# Side-chain replacements in an antibody Fv against an XRE family regulator

A largely helical surface that mixes nonpolar side chains with hydroxyl groups and charges poses a double problem: a binder must cover the former without stranding the latter away from water. Such a site was examined on an XRE family transcriptional regulator from Lachnospiraceae, possibly a single domain of the protein. All structures and effects on binding were computed, and none was measured.

Target: MEITHRVVDYIQKHHLSAEEIAGKTGVAGEILSGKVQRGLNASEFLAICSYLKVDPYDFYDRSSEEWRKGC

Starting Fv: VH: EVQLVESGGGLVQPGGSLRLSCAASGFTFSSYATHWVRQAPGKGLEWVASITDDGNRIYYADSVKGRFTISADTSKNTAYLQMNSLRAEDTAVYYCARQPISLEDFKFGAPYWGQGTLVTVSS VL: DIQMTQSPSSLSASVGDRVTITCRASQSVFRGLAWYQQKPGKAPKLLIYSASSLQSGVPSRFSGSRSGTDFTLTISSLQPEDFATYYCQQGLIVPYTFGQGTKVEIK

Predicted starting complex, target first:
């Protein structure tokens, strides 16, 4: 759920269209608008990152050790 | 113990069809993508197709779109590659690979590979 | 499509040498790159995932690094079992393209 929250916040902060992202990725728009409790699964998360051309690791807690390398 | 075993390769004439299988064992309930990767004799690796284990995301290389169909049967823990309208340039060893996909431990790279199955397309 | 250009295509080296192989992506793939080793007649083996992370069971003489769209695989002290072909692959943006491979041979 925390990754989903961060993706929703990213979409809102950057004024992106949840409708457009849903249409292009096939991810349910209600997840992207934060209207439901179901979070993204891994394949949905990756599809969004691929469409938006963002590093999936940017959505992780910076206190996590295993992914902070190479950035 | 995790194992992937490809089967279904063989000799086929151009225009023919084959169905490859990728049988998995030793995996429990997990979220994975399955990939088909081929390697023509003496050549490099070429990604062919991918499917997520829930069947919701399916991708193909342009060279095989419309001719190949990737699918999965979770009750048999097996993925398939249906290859139709085969051409000489489809001759290769076909590997299946499995990549864990998890929000908690996402990693770019496939740690699990089968031994490969040879497909020869020749008159 | 993202093109992955490996260099060199082949190299000859002696046991104990430091070996460096590079892979350049035609567009940014961030950390969405893996390095594989392949020996004749065998399946590829994952060495490095997510550009720089060492896969479990892989010797620490292997390392990966990234600078922008340039990725490097380094073998700090080449061993007899390291003579193989090495491939990079990006896994972020479909199609998931491989580099053309780098063959490492004994000198």
């Amino acid at each position: 759920m925390e990754i989903t929250h961060r993706v929703v916040d990213y979409i809102q902060k950057h004024h992106l269209s949840a409708e457009e992202i849903a249409g292009k990725t096939g991810v349910a728009g209600e997840i992207l608008s934060g209207k439901v409790q179901r979070g993204l699964n891994a394949s949905e998360f990756l599809a969004i990152c691929s469409y938006l051309k963002v590093d999936p690791y940017d959505f992780y807690d910076r206190s996590s050790e295993e992914w902070r390398k190479g950035c | 113990e995790v194992q992937l075993v490809e089967s279904g390769g063989g000799l086929v004439q151009p225009g023919g069809s084959l169905r490859l299988s990728c049988a998995a064992s030793g995996f429990t309930f997990s979220s994975y993508a399955t990939h088909w990767v081929r390697q023509a004799p003496g050549k490099g690796l070429e990604w062919v197709a991918s499917i997520t284990d829930d069947g919701n995301r399916i991708y193909y290389a342009d060279s095989v779109k419309g001719r190949f169909t990737i699918s999965a049967d979770t009750s048999k823990n097996t993925a398939y590659l249906q290859m139709n309208s085969l051409r000489a340039e489809d001759t290769a060893v076909y590997y299946c690979a499995r990549q864990p996909i998890s929000l908690e431990d996402f990693k770019f790279g496939a740690p699990y590979w089968g031994q490969g199955t040879l497909v020869t397309v020749s008159s | 499509d993202i093109q992955m250009t490996q260099s060199p295509s082949s190299l000859s080296a002696s046991v104990g040498d430091r070996v460096t192989i590079t892979c350049r992506a035609s567009q940014s793939v961030f950390r969405g790159l893996a390095w594989y080793q392949q020996k004749p007649g065998k399946a590829p083996k994952l060495l490095i995932y997510s550009a720089s992370s060492l896969q479990s069971g892989v010797p620490s003489r292997f390392s990966g690094s990234r600078s922008g769209t340039d990725f490097t695989l380094t073998i700090s002290s080449l061993q007899p079992e390291d003579f193989a072909t090495y491939y990079c692959q990006q896994g972020l943006i479909v199609p998931y393209t491989f580099g053309q491979g780098t063959k490492v041979e004994i000198k």

Binder residues carry the prefix HC (heavy chain) or LC (light chain), and unprefixed residues belong to the target. Numbering runs sequentially along each chain rather than by an antibody scheme. Each variant was built on and compared with the reference, the best design up to that point.

## The light-chain loops

The first variant was LC S50H+L92V. LC S50 had hydrogen-bonded to and rested against Y57, while LC L92 had contacted P56 and bonded to S50 through its backbone. Predicted affinity stood far below that of the reference. No reliable binding mode emerged, so neither replacement could be singled out.

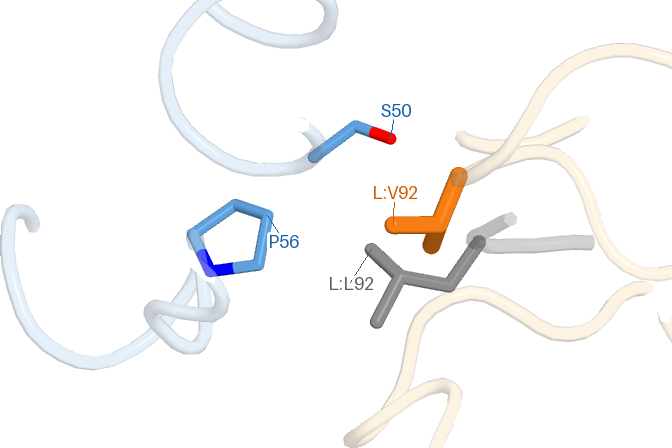
LC L92V near target S50 and P56, with the old side chain in gray, the new one in orange and target residues in blue. Each close-up shows one of several predicted models, with close polar atoms joined by dashes; the text counts only contacts that most of the models share.

In LC F30W+I93L, the original phenylalanine had lain against K53, V54 and D55, and the isoleucine had only grazed S50. The modelled hold on the target became much looser, again without a dependable placement of the Fv. The larger indole may have fitted poorly, although it was not tested alone.

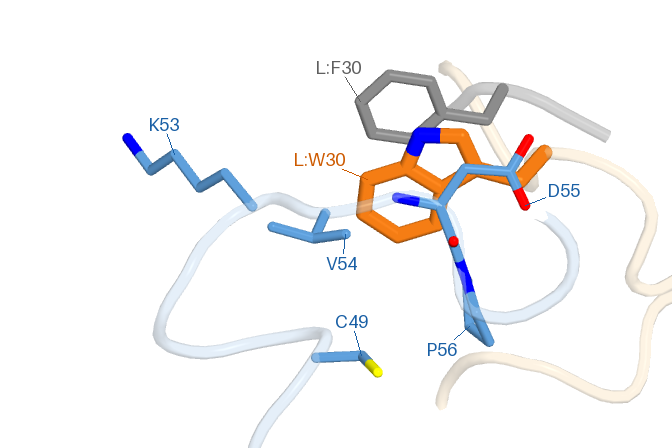
LC F30W with target C49, K53, V54, D55 and P56.

LC L92F altered only the leucine beside P56. Predicted engagement of the target intensified, and this variant became the reference. The phenylalanine kept both the P56 contact and the backbone bond to S50, and also packed against L46, C49 and S50. Its broader face probably covered a largely nonpolar patch that leucine had left partly open.

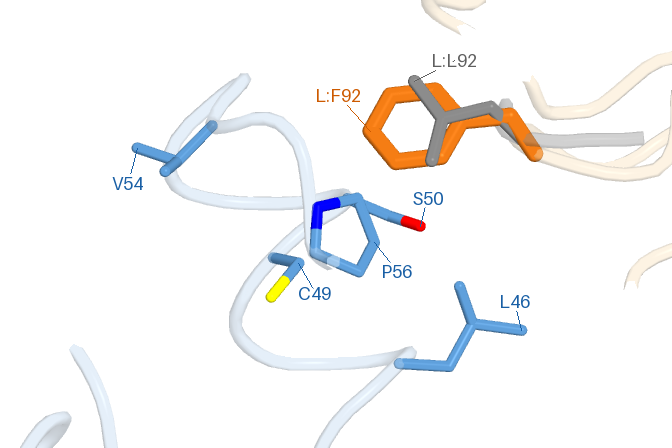
LC L92F with target L46, C49, S50, V54 and P56.

## CDR-H3 and the neighbouring loops

HC L103N was combined with LC F30Y. The leucine had contacted I3, A42 and F45, with a backbone bond to Y60, and the phenylalanine had covered K53 to D55. The computed result was a large loss relative to the reference, and the complex could not be modelled with confidence. An amide would be expected to suit the leucine's nonpolar surroundings poorly, but either replacement could have been responsible.

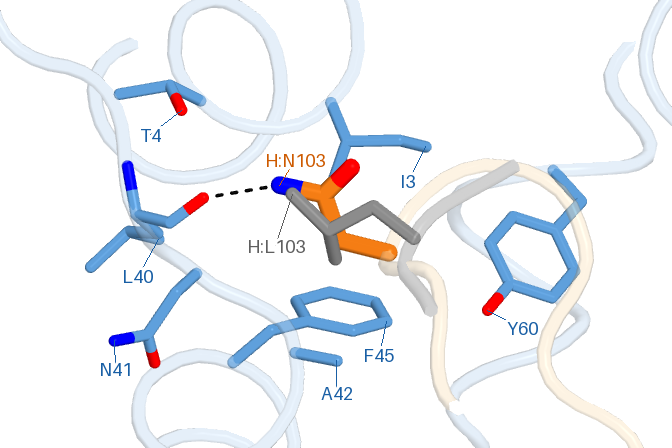
HC L103N with target I3, T4, L40, N41, A42, F45 and Y60.

In HC T34V+R57Y, the threonine had made no lasting target contact, whereas the arginine in CDR-H2 had bonded to the T25 backbone and leaned on S43. Predicted affinity rose above that of the reference, and both replacements were carried forward. The tyrosine preserved those interactions and added packing on E44 and A47, while HC L103 reached L40. A ring offering both surface and a hydrogen-bond donor was the plausible cause, though an indirect effect of the valine, still without steady contact, was not excluded.

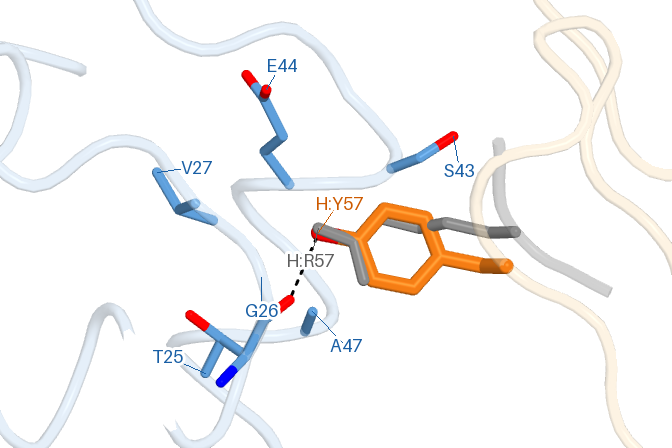
HC R57Y with target T25, G26, V27, S43, E44 and A47.

HC S31R+S102I replaced two serines that had brushed A42 and, for HC S102, also Y60. The predicted hold was looser. The arginine formed a hydrogen bond to S43, but the isoleucine remained marginal. HC D54 lost its bond to N41, HC I101 its packing on S43 and HC L103 its contact with L40, suggesting that the new bond did not offset the rearrangement.

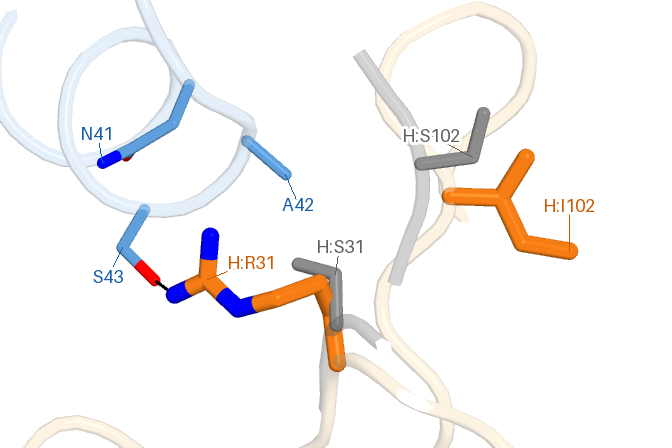
HC S31R+S102I with target N41, A42 and S43.

HC F106I changed a residue that had packed on A42 and L46 and made backbone bonds to Y57 and Y60. Modelled engagement persisted essentially unchanged, and the reference was retained. The isoleucine kept those bonds and lay against F45, L46 and Y60, so aromaticity appeared dispensable here.

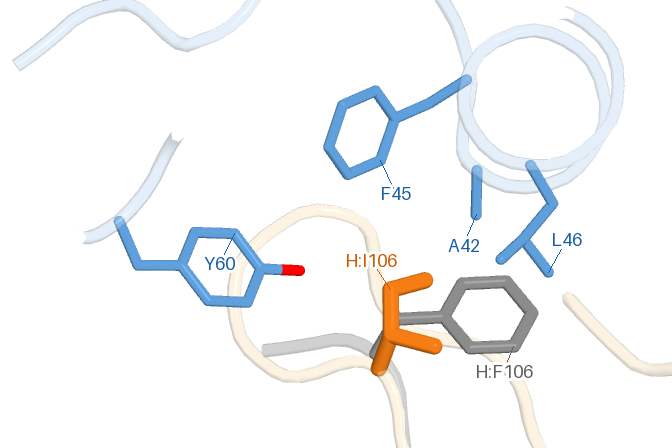
HC F106I with target A42, F45, L46 and Y60.

HC L103Y was paired with LC G91S. The leucine had sat among I3, L40 and F45, and the glycine had just reached L46. Binding was predicted to fall far short of the reference. The tyrosine packed widely and bonded to T4, and the serine made no steady contact. The backbone bonds from HC L103 and HC F106 to Y60 disappeared, although HC E104 gained one. The larger ring may have displaced the loop, but the serine could also have contributed.

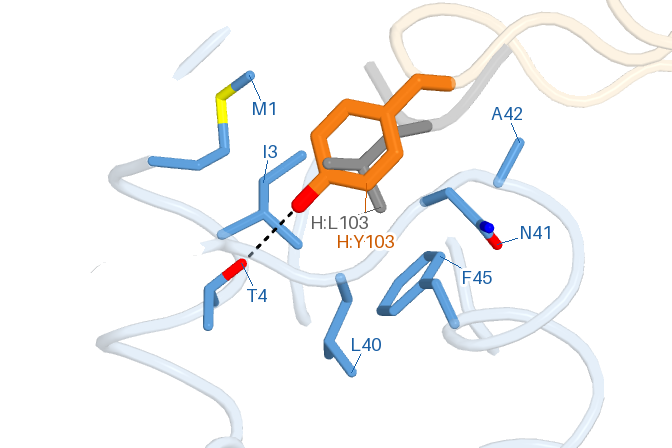
HC L103Y with target M1, I3, T4, L40, N41, A42 and F45.

HC D105Y+K107A removed two charges that had lain at the fringe of Y57 and, for the aspartate, Y60. Predicted affinity stood about level with that of the reference, which was kept. The tyrosine found no stable partner and the alanine stayed peripheral, consistent with a minor role for both positions.

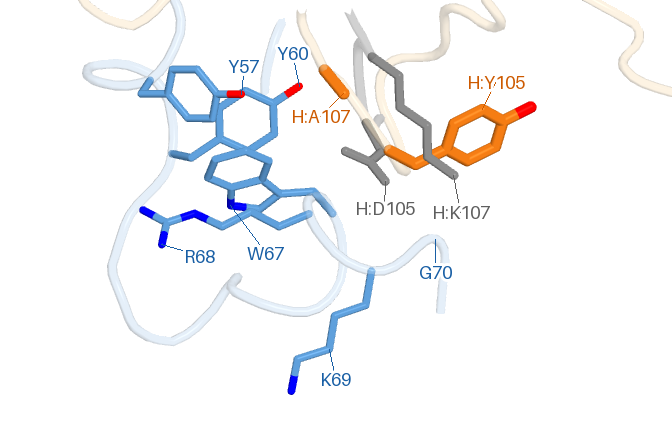
HC D105Y+K107A with target Y57, Y60, W67, R68, K69 and G70.

## The aromatic flanks

HC Y57F was combined with LC F30Y. The heavy-chain tyrosine had bonded to the T25 backbone and covered S43, E44 and A47, while the light-chain phenylalanine had rested on K53 to D55. The computed hold was looser. Both rings kept their packing, but the T25 bond was lost with the hydroxyl. LC Y30 gained a bond to the K53 backbone, and the salt bridge from LC R31 to D55 broke. The cost could not be apportioned between the replacements.

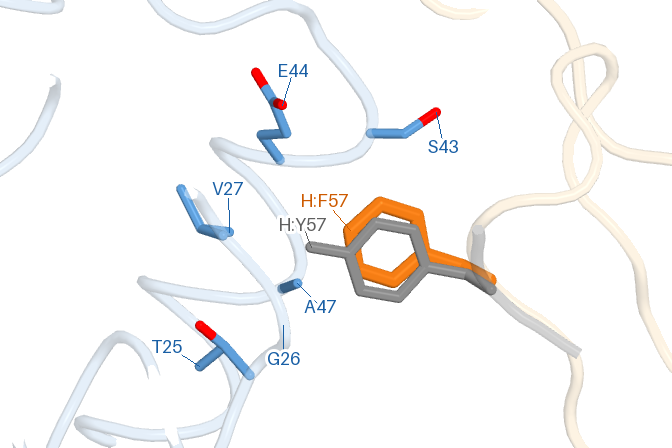
HC Y57F with target T25, G26, V27, S43, E44 and A47.

LC F30Y was then examined alone, at the same K53 to D55 stretch. Predicted engagement waned sharply. The tyrosine again bonded to the K53 backbone, but HC L103 lost I3 and L40, and HC D54 lost N41. Accommodating the hydroxyl may have shifted the whole Fv, although the local contacts did not explain so large a drop. This replacement could thus have accounted for the losses in both earlier variants that contained it.

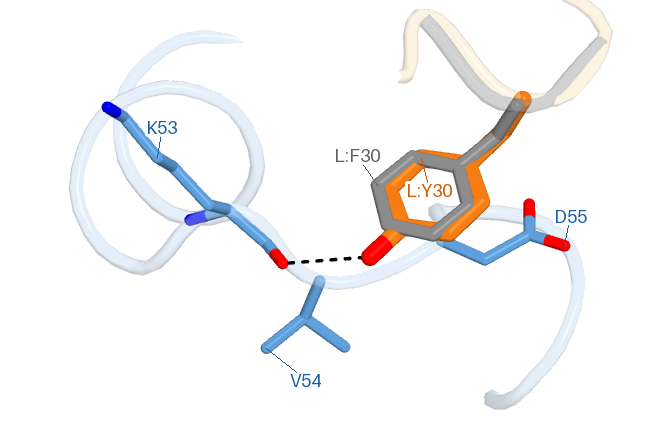
LC F30Y with target K53, V54 and D55.

## The heavy-chain loops and the charged rim

In HC T52S+I101L, the threonine had packed on S43 and the isoleucine on A42 and S43. The predicted result was a gain, and this variant became the reference. Both new side chains touched the target only lightly, so added contact did not explain the improvement. Removing two β-branched residues may have eased crowding against the helix.

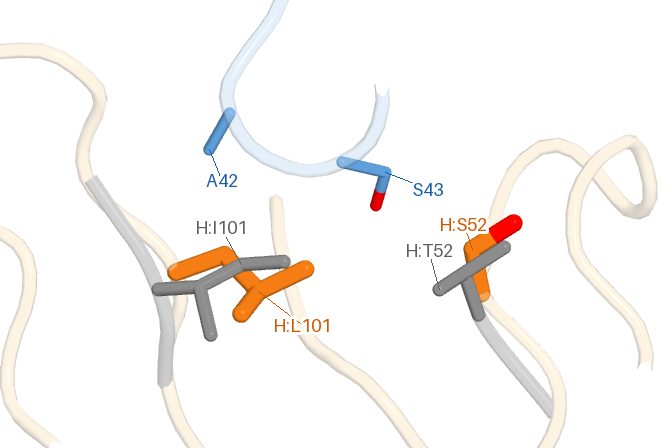
HC T52S+I101L with target A42 and S43.

HC L103Y+E104V replaced the leucine that contacted I3, L40, A42 and F45, together with a glutamate that skimmed M1, I3 and Y60. Computed affinity stood far below that of the reference. The tyrosine kept the packing and bonded to the L40 backbone, while the valine only grazed W67. HC positions 103 and 106 again lost their backbone bonds to Y60, and HC F108 left Y57. A second large loss with a different partner implicated the tyrosine without isolating it.

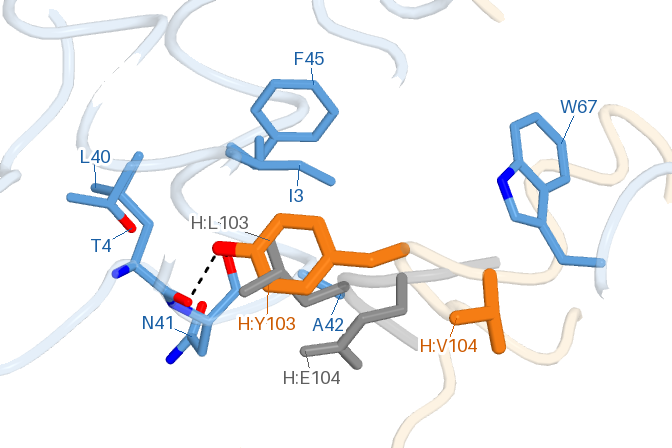
HC L103Y+E104V with target I3, T4, L40, N41, A42, F45 and W67.

HC L101I+K107E restored the isoleucine and reversed a charge. The leucine had lightly touched A42 and S43, and the lysine Y57. The modelled hold loosened. The isoleucine packed on A42 again, HC D53 bonded to S43, and the glutamate had no steady contact. Renewed crowding was a possible cause, as was a negative charge facing an acidic part of the target.

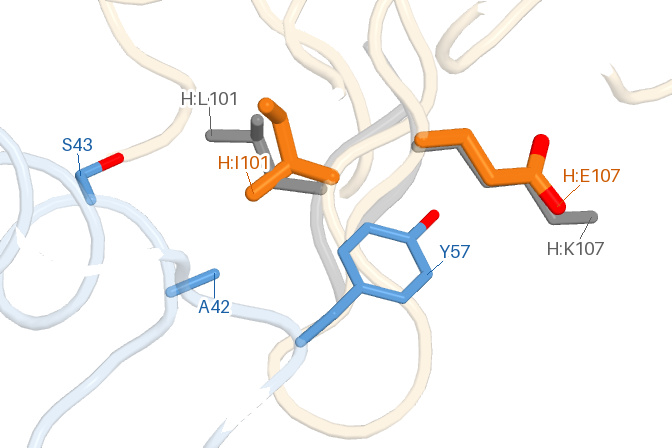
HC L101I+K107E with target A42, S43 and Y57.

HC D54G was paired with LC R31K. The aspartate had bonded to N41, and the arginine had formed a salt bridge with D55 while resting on Y57. The prediction was approximate parity, and the reference was retained. Both polar links vanished, but the lysine still packed on Y57 and HC S52 bonded to S43. The lost links may have been worth little in competition with water, or the new bond may have compensated.

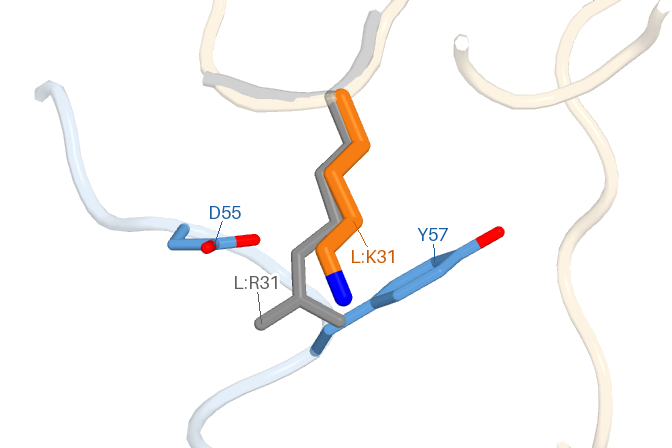
LC R31K with target D55 and Y57.

## Requirements of the site

The best design carried HC T34V+T52S+R57Y+I101L and LC L92F. It had a confidently modelled interface and was predicted to bind far better than the starting Fv.

Final Fv: VH: EVQLVESGGGLVQPGGSLRLSCAASGFTFSSYAVHWVRQAPGKGLEWVASISDDGNYIYYADSVKGRFTISADTSKNTAYLQMNSLRAEDTAVYYCARQPLSLEDFKFGAPYWGQGTLVTVSS VL: DIQMTQSPSSLSASVGDRVTITCRASQSVFRGLAWYQQKPGKAPKLLIYSASSLQSGVPSRFSGSRSGTDFTLTISSLQPEDFATYYCQQGFIVPYTFGQGTKVEIK

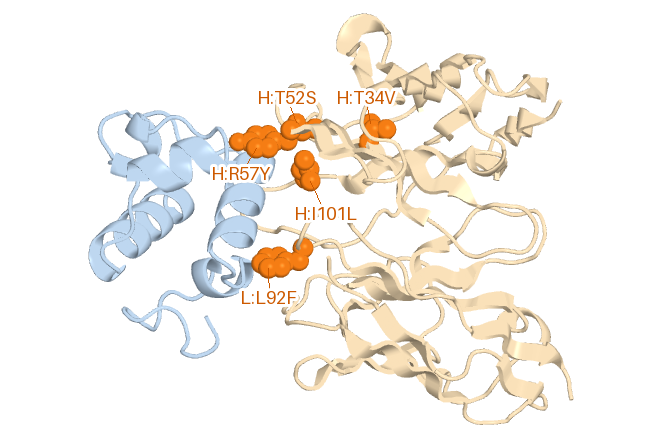
The final complex, with the target in pale blue, the binder in pale orange and side chains differing from the start as orange spheres.

The predictions favored a nonpolar core anchored by backbone hydrogen bonds. This comprised leucine at HC 103 against I3, L40, A42 and F45, phenylalanine or isoleucine at HC 106 beside L46, and the unvaried HC F108 over L46, P56 and Y57. Around it they favored phenylalanine at LC 92 across L46, C49, S50 and P56, and phenylalanine at LC 30 along K53 to D55. Tyrosine at HC 57, bonding to T25 and covering S43 to A47, and serine with leucine at HC 52 and 101 were also favored, although these came from paired replacements.

The clearest replacement to avoid was tyrosine at LC 30. Tryptophan there, and asparagine or tyrosine at HC 103, appeared only in paired variants with large predicted losses. The peripheral links to N41 and D55 seemed expendable, and a new hydrogen bond was no assurance of tighter predicted binding, particularly when packing elsewhere was disturbed.